The target was a phosphopantetheine-binding protein from Sphingobacterium sp. ML3W, or possibly one domain of it: MPDPDEGLLGTGTEYVGARNAVESLLVLIWEEVLGRSGIGIHDNFFDLGGNSLKAMELSLLVRKKIDAKIDLRKLFLHADIESLAAEIDHALWFGKADNVKTDDENKTYISV

The starting binder was a 112-residue nanobody: EVQLVESGGGLVQAGGSLRLSCVASGITSEDSVLAWYRQPPGNERDWVATIEKRRGNMADSVKGRFTVSRDNAKNTLYLQMNSLEPEDTATYYCWDFKHKIWGQGTLVTVSS

Structure prediction before any mutation:
Amino acid sequence: MPDPDEGLLGTGTEYVGARNAVESLLVLIWEEVLGRSGIGIHDNFFDLGGNSLKAMELSLLVRKKIDAKIDLRKLFLHADIESLAAEIDHALWFGKADNVKTDDENKTYISV
Amino acid sequence: EVQLVESGGGLVQAGGSLRLSCVASGITSEDSVLAWYRQPPGNERDWVATIEKRRGNMADSVKGRFTVSRDNAKNTLYLQMNSLEPEDTATYYCWDFKHKIWGQGTLVTVSS
């Protein structure tokens, strides 16, 4: 049985659950790094017990699990999952766009 | 080579249940993060559930009705769908975060 003290009671912020796959993954990674459950996308990493060492661990797990790099400076400025997920989506999309920039200019876009 | 194959879809009456399977090959269970998405007719793919090796989470719209689980020995991700509603009608897809691949999808039709 999970300890109810691990979750929602660690902040004053209203709980909002993950709304997409990147946010969902980040919730799971943060729960692993912070040893907590019930993490919402508006919760602050450092309010939940995060620190620079755990931020480095978070960065390494994101790189390992989805091959995405995060900017730790931005994590310290905007320390919530919603902001980090937006950065990861941006890096994944524009990283691939940079990597295939000529293809992007030649593409007729077909949505998946 | 990494492949995902979904199965278990079909026609079911409202209030019924289905269990979907996603068999992954070429992916080690230790490092895999997998997700379920669904694409209702004429709409975009929506995130449903994510599982990382120790924990999973669900979209709010299906929480309490759907559960996600994994059998690491079989490299298989499951989606147990209970209390199905017509709004759950969609093609359900499995997604691998690291390799950025989709399965072929399995159609679920919920009739009233």
């Amino acid at each position: 049985m999970p300890d109810p003290d691990e979750g929602l009671l660690g902040t004053g912020t209203e709980y909002v659950g993950a709304r997409n796959a990147v946010e969902s993954l980040l919730v799971l990674i943060w729960e692993e790094v912070l040893g907590r459950s019930g993490i919402g996308i508006h919760d602050n990493f450092f309010d939940l017990g995060g620190n620079s060492l755990k931020a480095m661990e978070l960065s390494l797990l994101v790189r390992k699990k989805i091959d995405a790099k995060i900017d730790l400076r931005k994590l310290f400025l905007h320390a919530d999952i919603e902001s980090l997920a937006a950065e990861i989506d941006h890096a994944l999309w524009f990283g691939k766009a940079d990597n295939v920039k000529t293809d992007d200019e030649n593409k007729t876009y077909i949505s998946v | 080579e990494v492949q995902l194959v979904e199965s278990g879809g079909g026609l079911v009456q409202a209030g019924g249940s289905l269990r979907l399977s996603c068999v992954a090959s070429g992916i080690t269970s230790e490092d895999s993060v997998l997700a379920w998405y669904r694409q209702p007719p004429g709409n975009e793919r929506d995130w449903v559930a994510t599982i990382e090796k120790r924990r999973g989470n669900m979209a709010d719209s299906v929480k309490g009705r759907f559960t996600v689980s994994r059998d690491n020995a079989k490299n298989t991700l499951y989606l147990q769908m209970n209390s199905l509603e017509p709004e759950d009608t969609a093609t359900y897809y499995c997604w691998d975060f690291k390799h950025k691949i989709w399965g072929q999808g399995t159609l679920v039709t919920v009739s009233s």

The site was mostly helical. Target Ala21, Leu25, Leu28, Ile29, Leu61 and Ile66 offered nonpolar surface, with acidic Glu31 and Glu32 and basic Lys64 and Lys65 nearby. The nanobody met it with all three CDR loops and part of its framework. Numbering is sequential along each chain and follows no antibody scheme.

All structures and binding effects here were computed, and none was measured. Each mutant was built on, and compared with, the best design so far, called the baseline.

## Mutant 1: E52W

Binder Glu52, in CDR2, lay against target Leu28 and formed a salt bridge with Lys65, but also sat near the like charge of target Glu32. With tryptophan there, predicted affinity rose sharply, and this mutant became the baseline. The indole reached target Leu28, Ile29, Glu32, Leu61 and Lys65. Broader nonpolar contact and relief of charge repulsion probably outweighed the lost salt bridge.

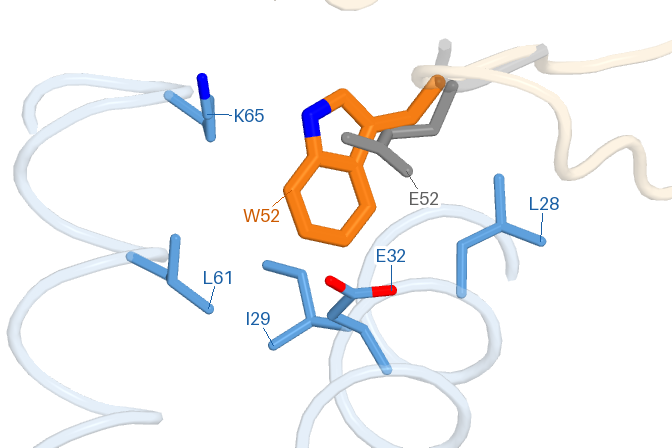
E52W, with the old side chain in gray, the new one in orange, and target Leu28, Ile29, Glu32, Leu61 and Lys65 in blue. The close-ups each come from a single predicted structure, whose polar contacts are dashed; only those that persist from model to model count as bonds in the text.

## Mutant 2: I51W

The neighboring CDR2 residue, Ile51, only grazed target Leu28. Tryptophan left predicted affinity about level and was not kept. The larger ring made no more of that contact, although binder Lys53 now rested against target Glu32.

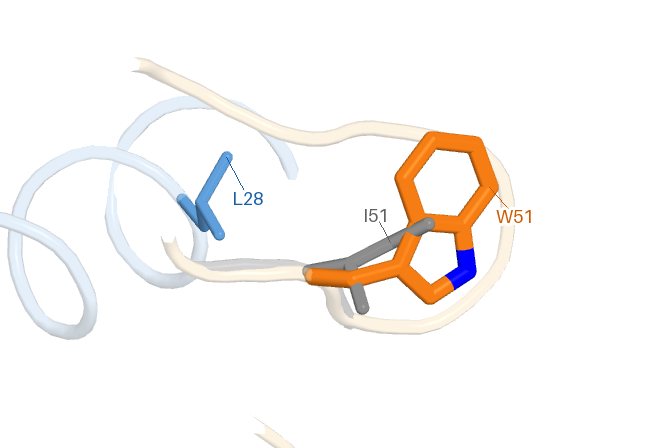
I51W beside target Leu28.

## Mutant 3: R55H

Arg55, in CDR2, lay along target Leu28, Glu31 and Glu32 and formed salt bridges with both acids. The histidine mutant was inferior by the score, so arginine stayed. His55 retained only the Leu28 contact, suggesting that the cost came from losing hold of the acids with a shorter, mostly neutral side chain.

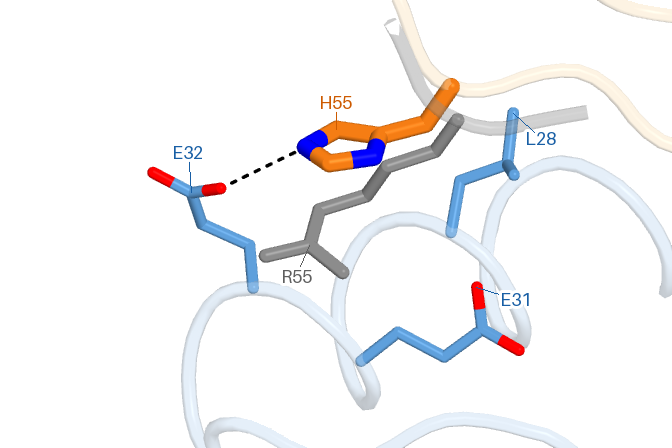
R55H with target Leu28, Glu31 and Glu32.

## Mutant 4: F97G

Phe97, in CDR3, covered target Ala21, Leu25 and Ile66. Replacing it with glycine was expected to hurt badly, and the baseline stood. Gly97 merely skimmed target Lys65 and Ile66, while binder Asn57 gained a hydrogen bond to target Ser24. Uncovering the nonpolar patch was the likely penalty, perhaps compounded by a more flexible loop.

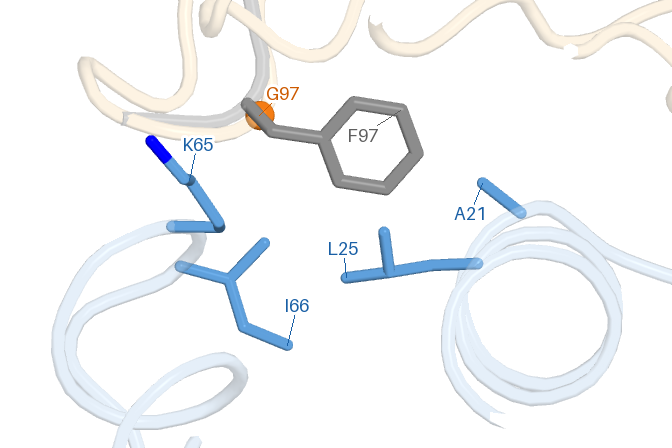
F97G with target Ala21, Leu25, Lys65 and Ile66.

## Mutant 5: E30D+G56T

Glu30, in CDR1, had no lasting contact with the target, and Gly56, in CDR2, just brushed target Leu28. With aspartate and threonine in their places, the mutant was superior by the score, and both replacements joined Trp52 in the baseline. Neither position gained contacts, so the interface did not explain the result, and neither replacement could be credited alone.

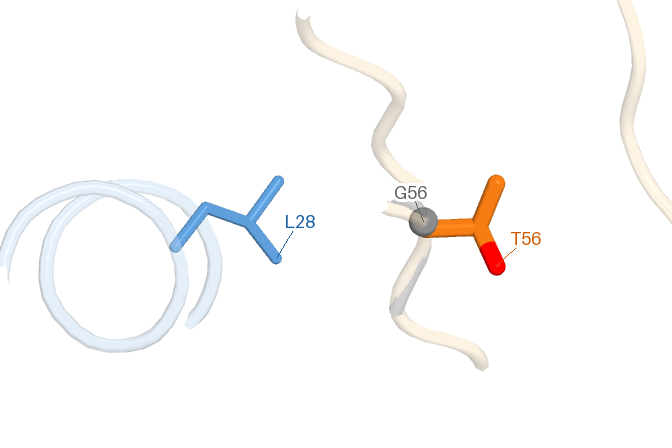
G56T beside target Leu28.

## Mutant 6: R55H

Histidine again replaced binder Arg55, which in the new baseline still touched target Leu28 and paired with Glu31 and Glu32. Predicted affinity hardly moved, and arginine was retained. This time His55 touched all three residues and hydrogen-bonded to both acids. Those bonds may have stood in for the salt bridges, which would explain why the same replacement fared differently in two backgrounds.

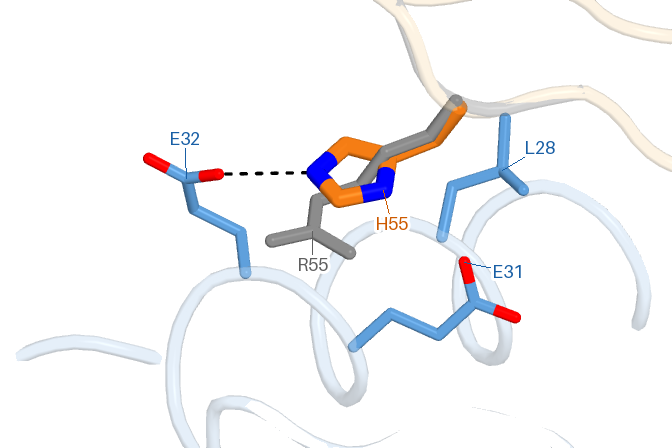
R55H with target Leu28, Glu31 and Glu32, the old binder superimposed on the new pose.

## Mutant 7: R55K+F97P

Lysine replaced binder Arg55, the partner of target Glu31 and Glu32, while proline replaced binder Phe97 over target Ala21, Leu25 and Ile66. Predicted affinity fell, and the pair was dropped. The binder shifted, Lys55 touched target Leu28 and Glu32 without salt bridges, and Pro97 kept only Ile66. Either loss, or both, could have been responsible.

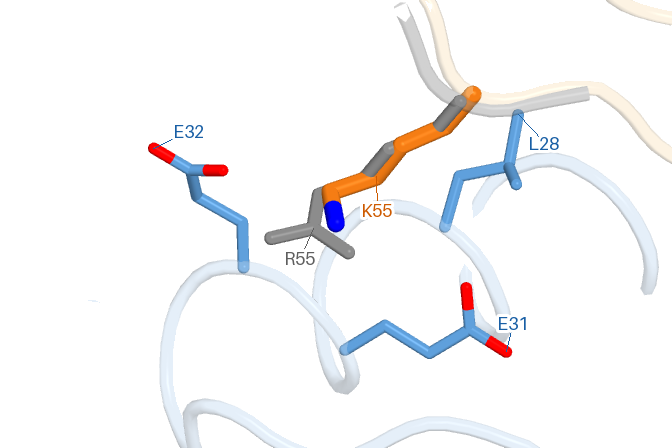
R55K with target Leu28, Glu31 and Glu32.

## Mutant 8: F97V

Valine took the place of the CDR3 phenylalanine that rested on target Ala21, Leu25 and Ile66. This mutant was inferior by the score and was set aside. In an altered pose, Val97 made only glancing contact with those residues and target Lys65. Binder Tyr37 gained a hydrogen bond to the Ala21 backbone and binder Trp52 reached Leu25, evidently without making up the difference. Valine, though nonpolar, seemed too short for the job.

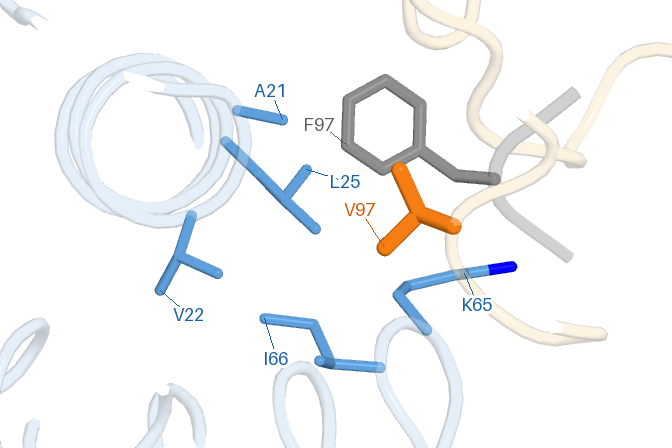
F97V with target Ala21, Val22, Leu25, Lys65 and Ile66.

## Mutant 9: D31Y

In the baseline, Asp31 of CDR1 held target Lys65 through a salt bridge and a hydrogen bond from its own backbone. Tyrosine was expected to hurt, so aspartate remained. The backbone bond survived but the salt bridge did not, pointing to the negative charge as the useful feature.

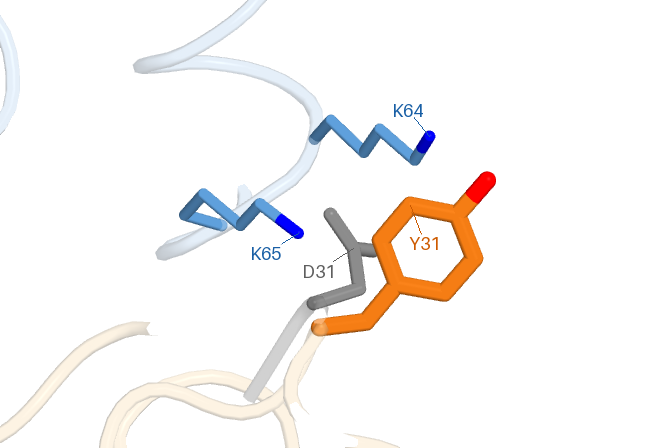
D31Y with target Lys64 and Lys65.

## Mutant 10: W52I

Binder Trp52 spanned target Leu28, Ile29, Glu32, Leu61 and Lys65. Predicted affinity fell with isoleucine, which was not carried forward. As the binder moved, Ile52 picked up target Leu25 but missed Glu32 and Leu61, and binder Lys53 and Arg55 both lost their salt bridges to Glu32. Binder Val33 and Thr50 gained some nonpolar contact. The indole may have both filled the site and supported a pose that suited its charged neighbors.

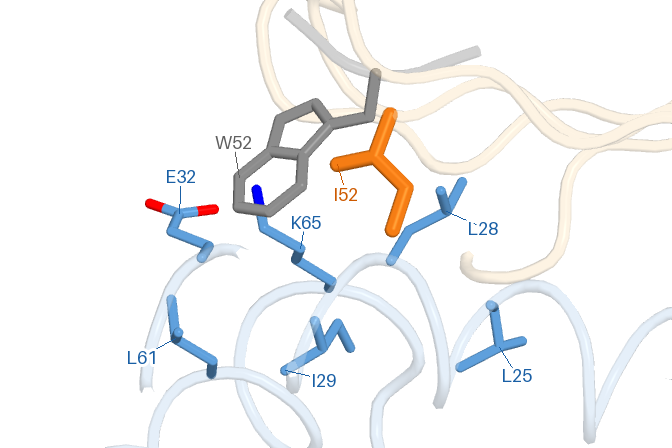
W52I with target Leu25, Leu28, Ile29, Glu32, Leu61 and Lys65.

## Mutant 11: K53R

Lys53, in CDR2, formed a salt bridge with target Glu32. Arginine was about equal by the score, leaving the baseline unchanged. It made the same bridge, so either positive side chain appeared adequate.

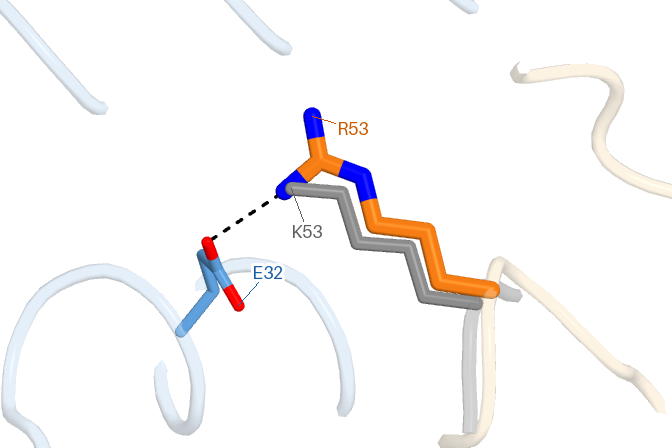
K53R beside target Glu32.

## Mutant 12: F97E

Glutamate was placed where binder Phe97 met target Ala21, Leu25 and Ile66. The replacement was expected to hurt and was discarded. The pose changed, leaving Glu97 in faint contact with target Leu25, Lys65 and Ile66, and with no salt bridge to the lysine. Like glycine and valine, it probably failed to replace the ring's nonpolar coverage.

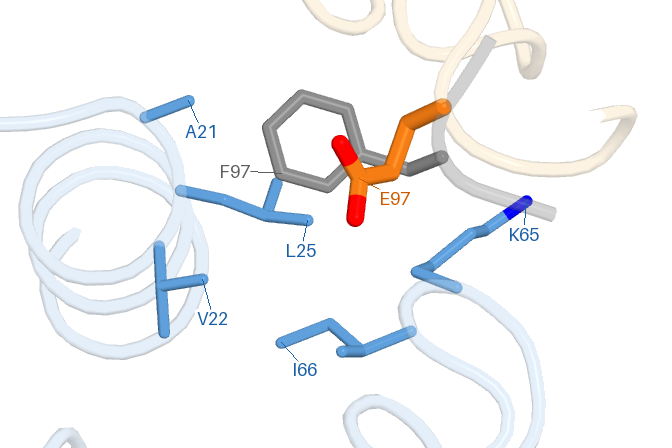
F97E with target Ala21, Val22, Leu25, Lys65 and Ile66.

## Mutant 13: D31E

Binder Asp31, paired with target Lys65, was lengthened to glutamate. Predicted affinity held steady, and the baseline kept aspartate. Both the salt bridge and the backbone hydrogen bond persisted through a shift in pose. Taken with the tyrosine mutant, this suggested that charge mattered more here than exact length.

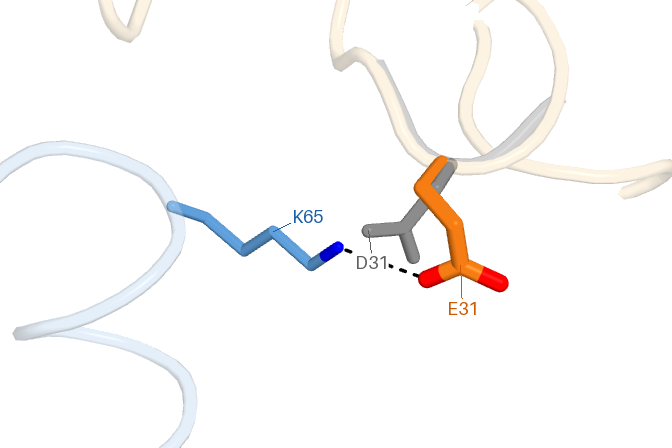
D31E beside target Lys65, the old binder superimposed on the new pose.

## Mutant 14: N57D

Asn57, in CDR2, leaned on target Ser24 and Leu28. Aspartate was expected neither to help nor to hurt, and was not adopted. It gained a hydrogen bond to Ser24 but let go of Leu28, changes that may have roughly cancelled.

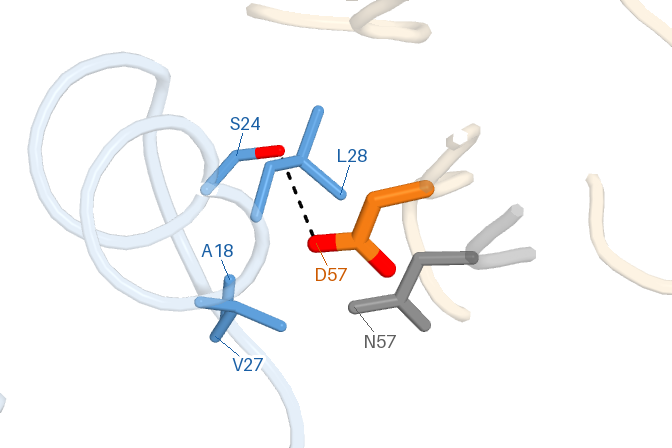
N57D with target Ala18, Ser24, Val27 and Leu28.

## Mutant 15: S32A

Ser32, in CDR1, made no consistent contact with the target. The alanine mutant roughly matched the baseline by the score, and serine stayed. Alanine found no partner either, so removing the hydroxyl presumably mattered little to the interface.

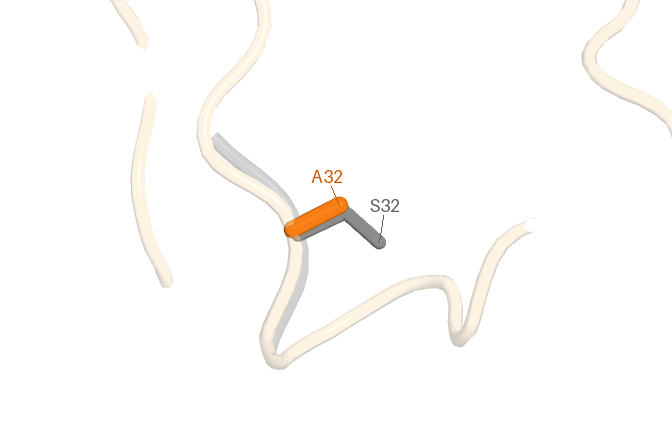
S32A, the old binder superimposed on the new pose, with no target residue near enough to draw.

## Mutant 16: K100R

Lys100, in CDR3, hydrogen-bonded to the backbone of target Ile66 and lay against target Leu92. With arginine, predicted affinity was much the same, and lysine was kept. Arg100 preserved the hydrogen bond but lost Leu92, hinting that the leucine contact was dispensable.

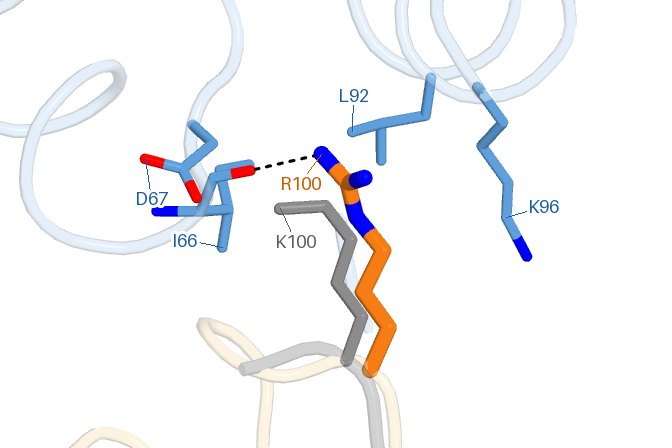
K100R with target Ile66, Asp67, Leu92 and Lys96.

## Mutant 17: W52R+N57V

In CDR2, arginine replaced Trp52, which touched target Leu28, Ile29, Glu32, Leu61 and Lys65, and valine replaced Asn57, which touched target Ser24 and Leu28. Predicted affinity fell steeply, and neither was retained.

Arg52 formed a salt bridge with target Glu32, but gave up the indole's packing and brought positive charge near target Lys65. Binder Arg55 also lost its hold on Leu28 and Glu32. Val57 kept the asparagine's contacts and added target Val27. Position 52 therefore looked the likelier cause, although this mutant could not separate the two.

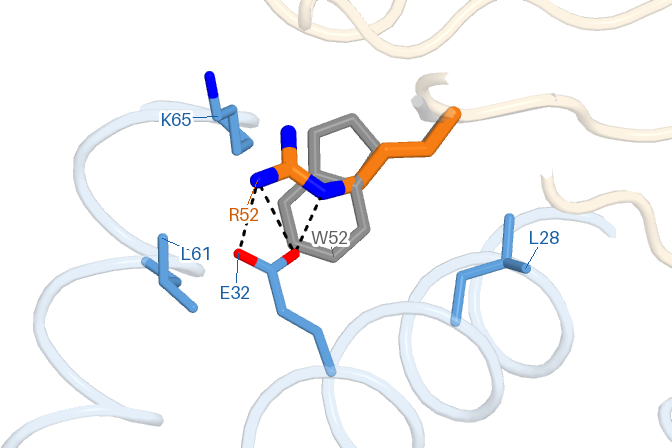
W52R with target Leu28, Glu32, Leu61 and Lys65, the old binder superimposed on the new pose.

## Mutant 18: V33T

Val33, in CDR1, sat against target Leu25 and Lys65. Threonine made little difference by the score, so the baseline stood. It kept both contacts and added a hydrogen bond to the Lys65 backbone. The binder shifted, bringing its Thr50 and Trp52 onto Leu25 and taking its Phe97 off target Ile66. The cost of burying a hydroxyl may have offset the gains.

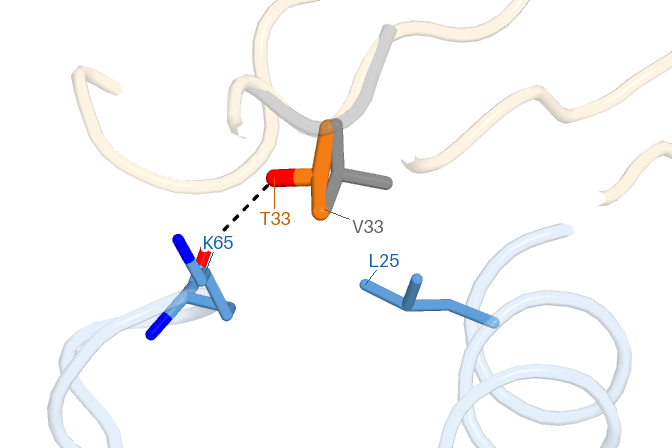
V33T with target Leu25 and Lys65, the old binder superimposed on the new pose.

## Mutant 19: V33P

Proline replaced the same binder valine beside target Leu25 and Lys65. Predicted affinity rose, and this mutant became the baseline. Pro33 kept both contacts, and in the shifted pose binder Thr50 and Trp52 reached Leu25. Binder Phe97 left target Ile66, and binder Asp31 lost its backbone hydrogen bond to Lys65. Threonine had produced a similar rearrangement without benefit, so contacts alone did not explain the gain. Proline may have stiffened CDR1 while keeping the position nonpolar.

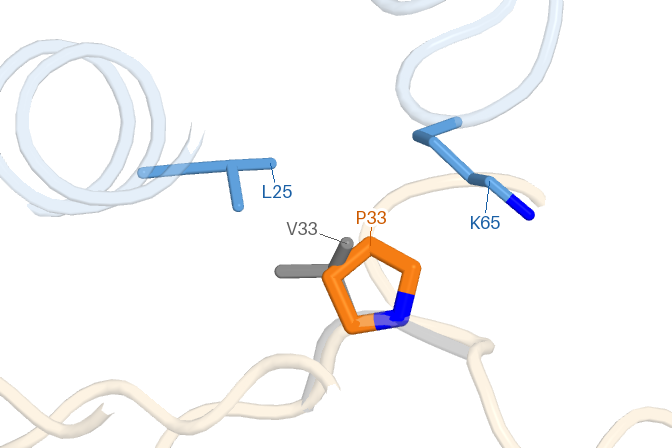
V33P with target Leu25 and Lys65, the old binder superimposed on the new pose.

## The resulting design

The best design overall carried E30D+V33P+E52W+G56T and was far superior to the start by the score. Its interface was predicted with confidence.

Its sequence was: EVQLVESGGGLVQAGGSLRLSCVASGITSDDSPLAWYRQPPGNERDWVATIWKRRTNMADSVKGRFTVSRDNAKNTLYLQMNSLEPEDTATYYCWDFKHKIWGQGTLVTVSS

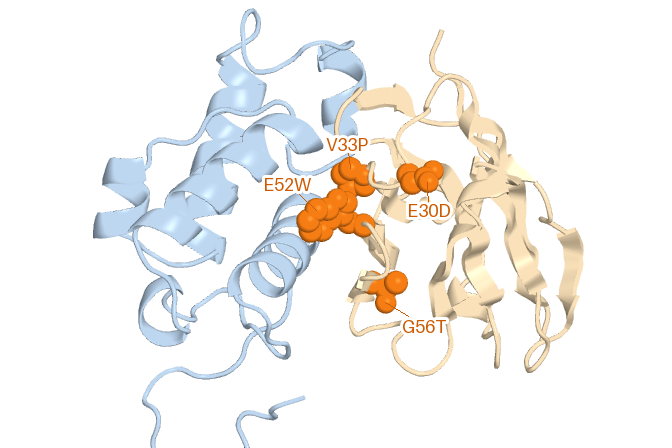
The whole final complex, with the target in pale blue, the binder in pale orange, and side chains that differ from the start as orange spheres.

## What this target wanted

The predictions favored large aromatic side chains at two binder positions: tryptophan at 52, over target Leu25, Leu28, Ile29 and Leu61, and phenylalanine at 97, over target Ala21 and Leu25. Around them they favored complementary polar groups, with an acid at binder position 31 for target Lys65, and Lys53 and Arg55 facing the target's acids. Arginine served equally at 53, whereas histidine sufficed at 55 only when it bonded to both acids.

Proline was preferred at binder position 33, and Asp30 and Thr56 were favored as a pair. Framework Tyr37 and Trp47 near target Ala21, and binder Thr50 at target Ser24, also supported the modelled interface but were never varied. At binder position 100, either lysine or arginine could bond to the target backbone.

The predictions argued against small or charged residues in place of either aromatic, and against replacements that left the target's nearby charges without their partners.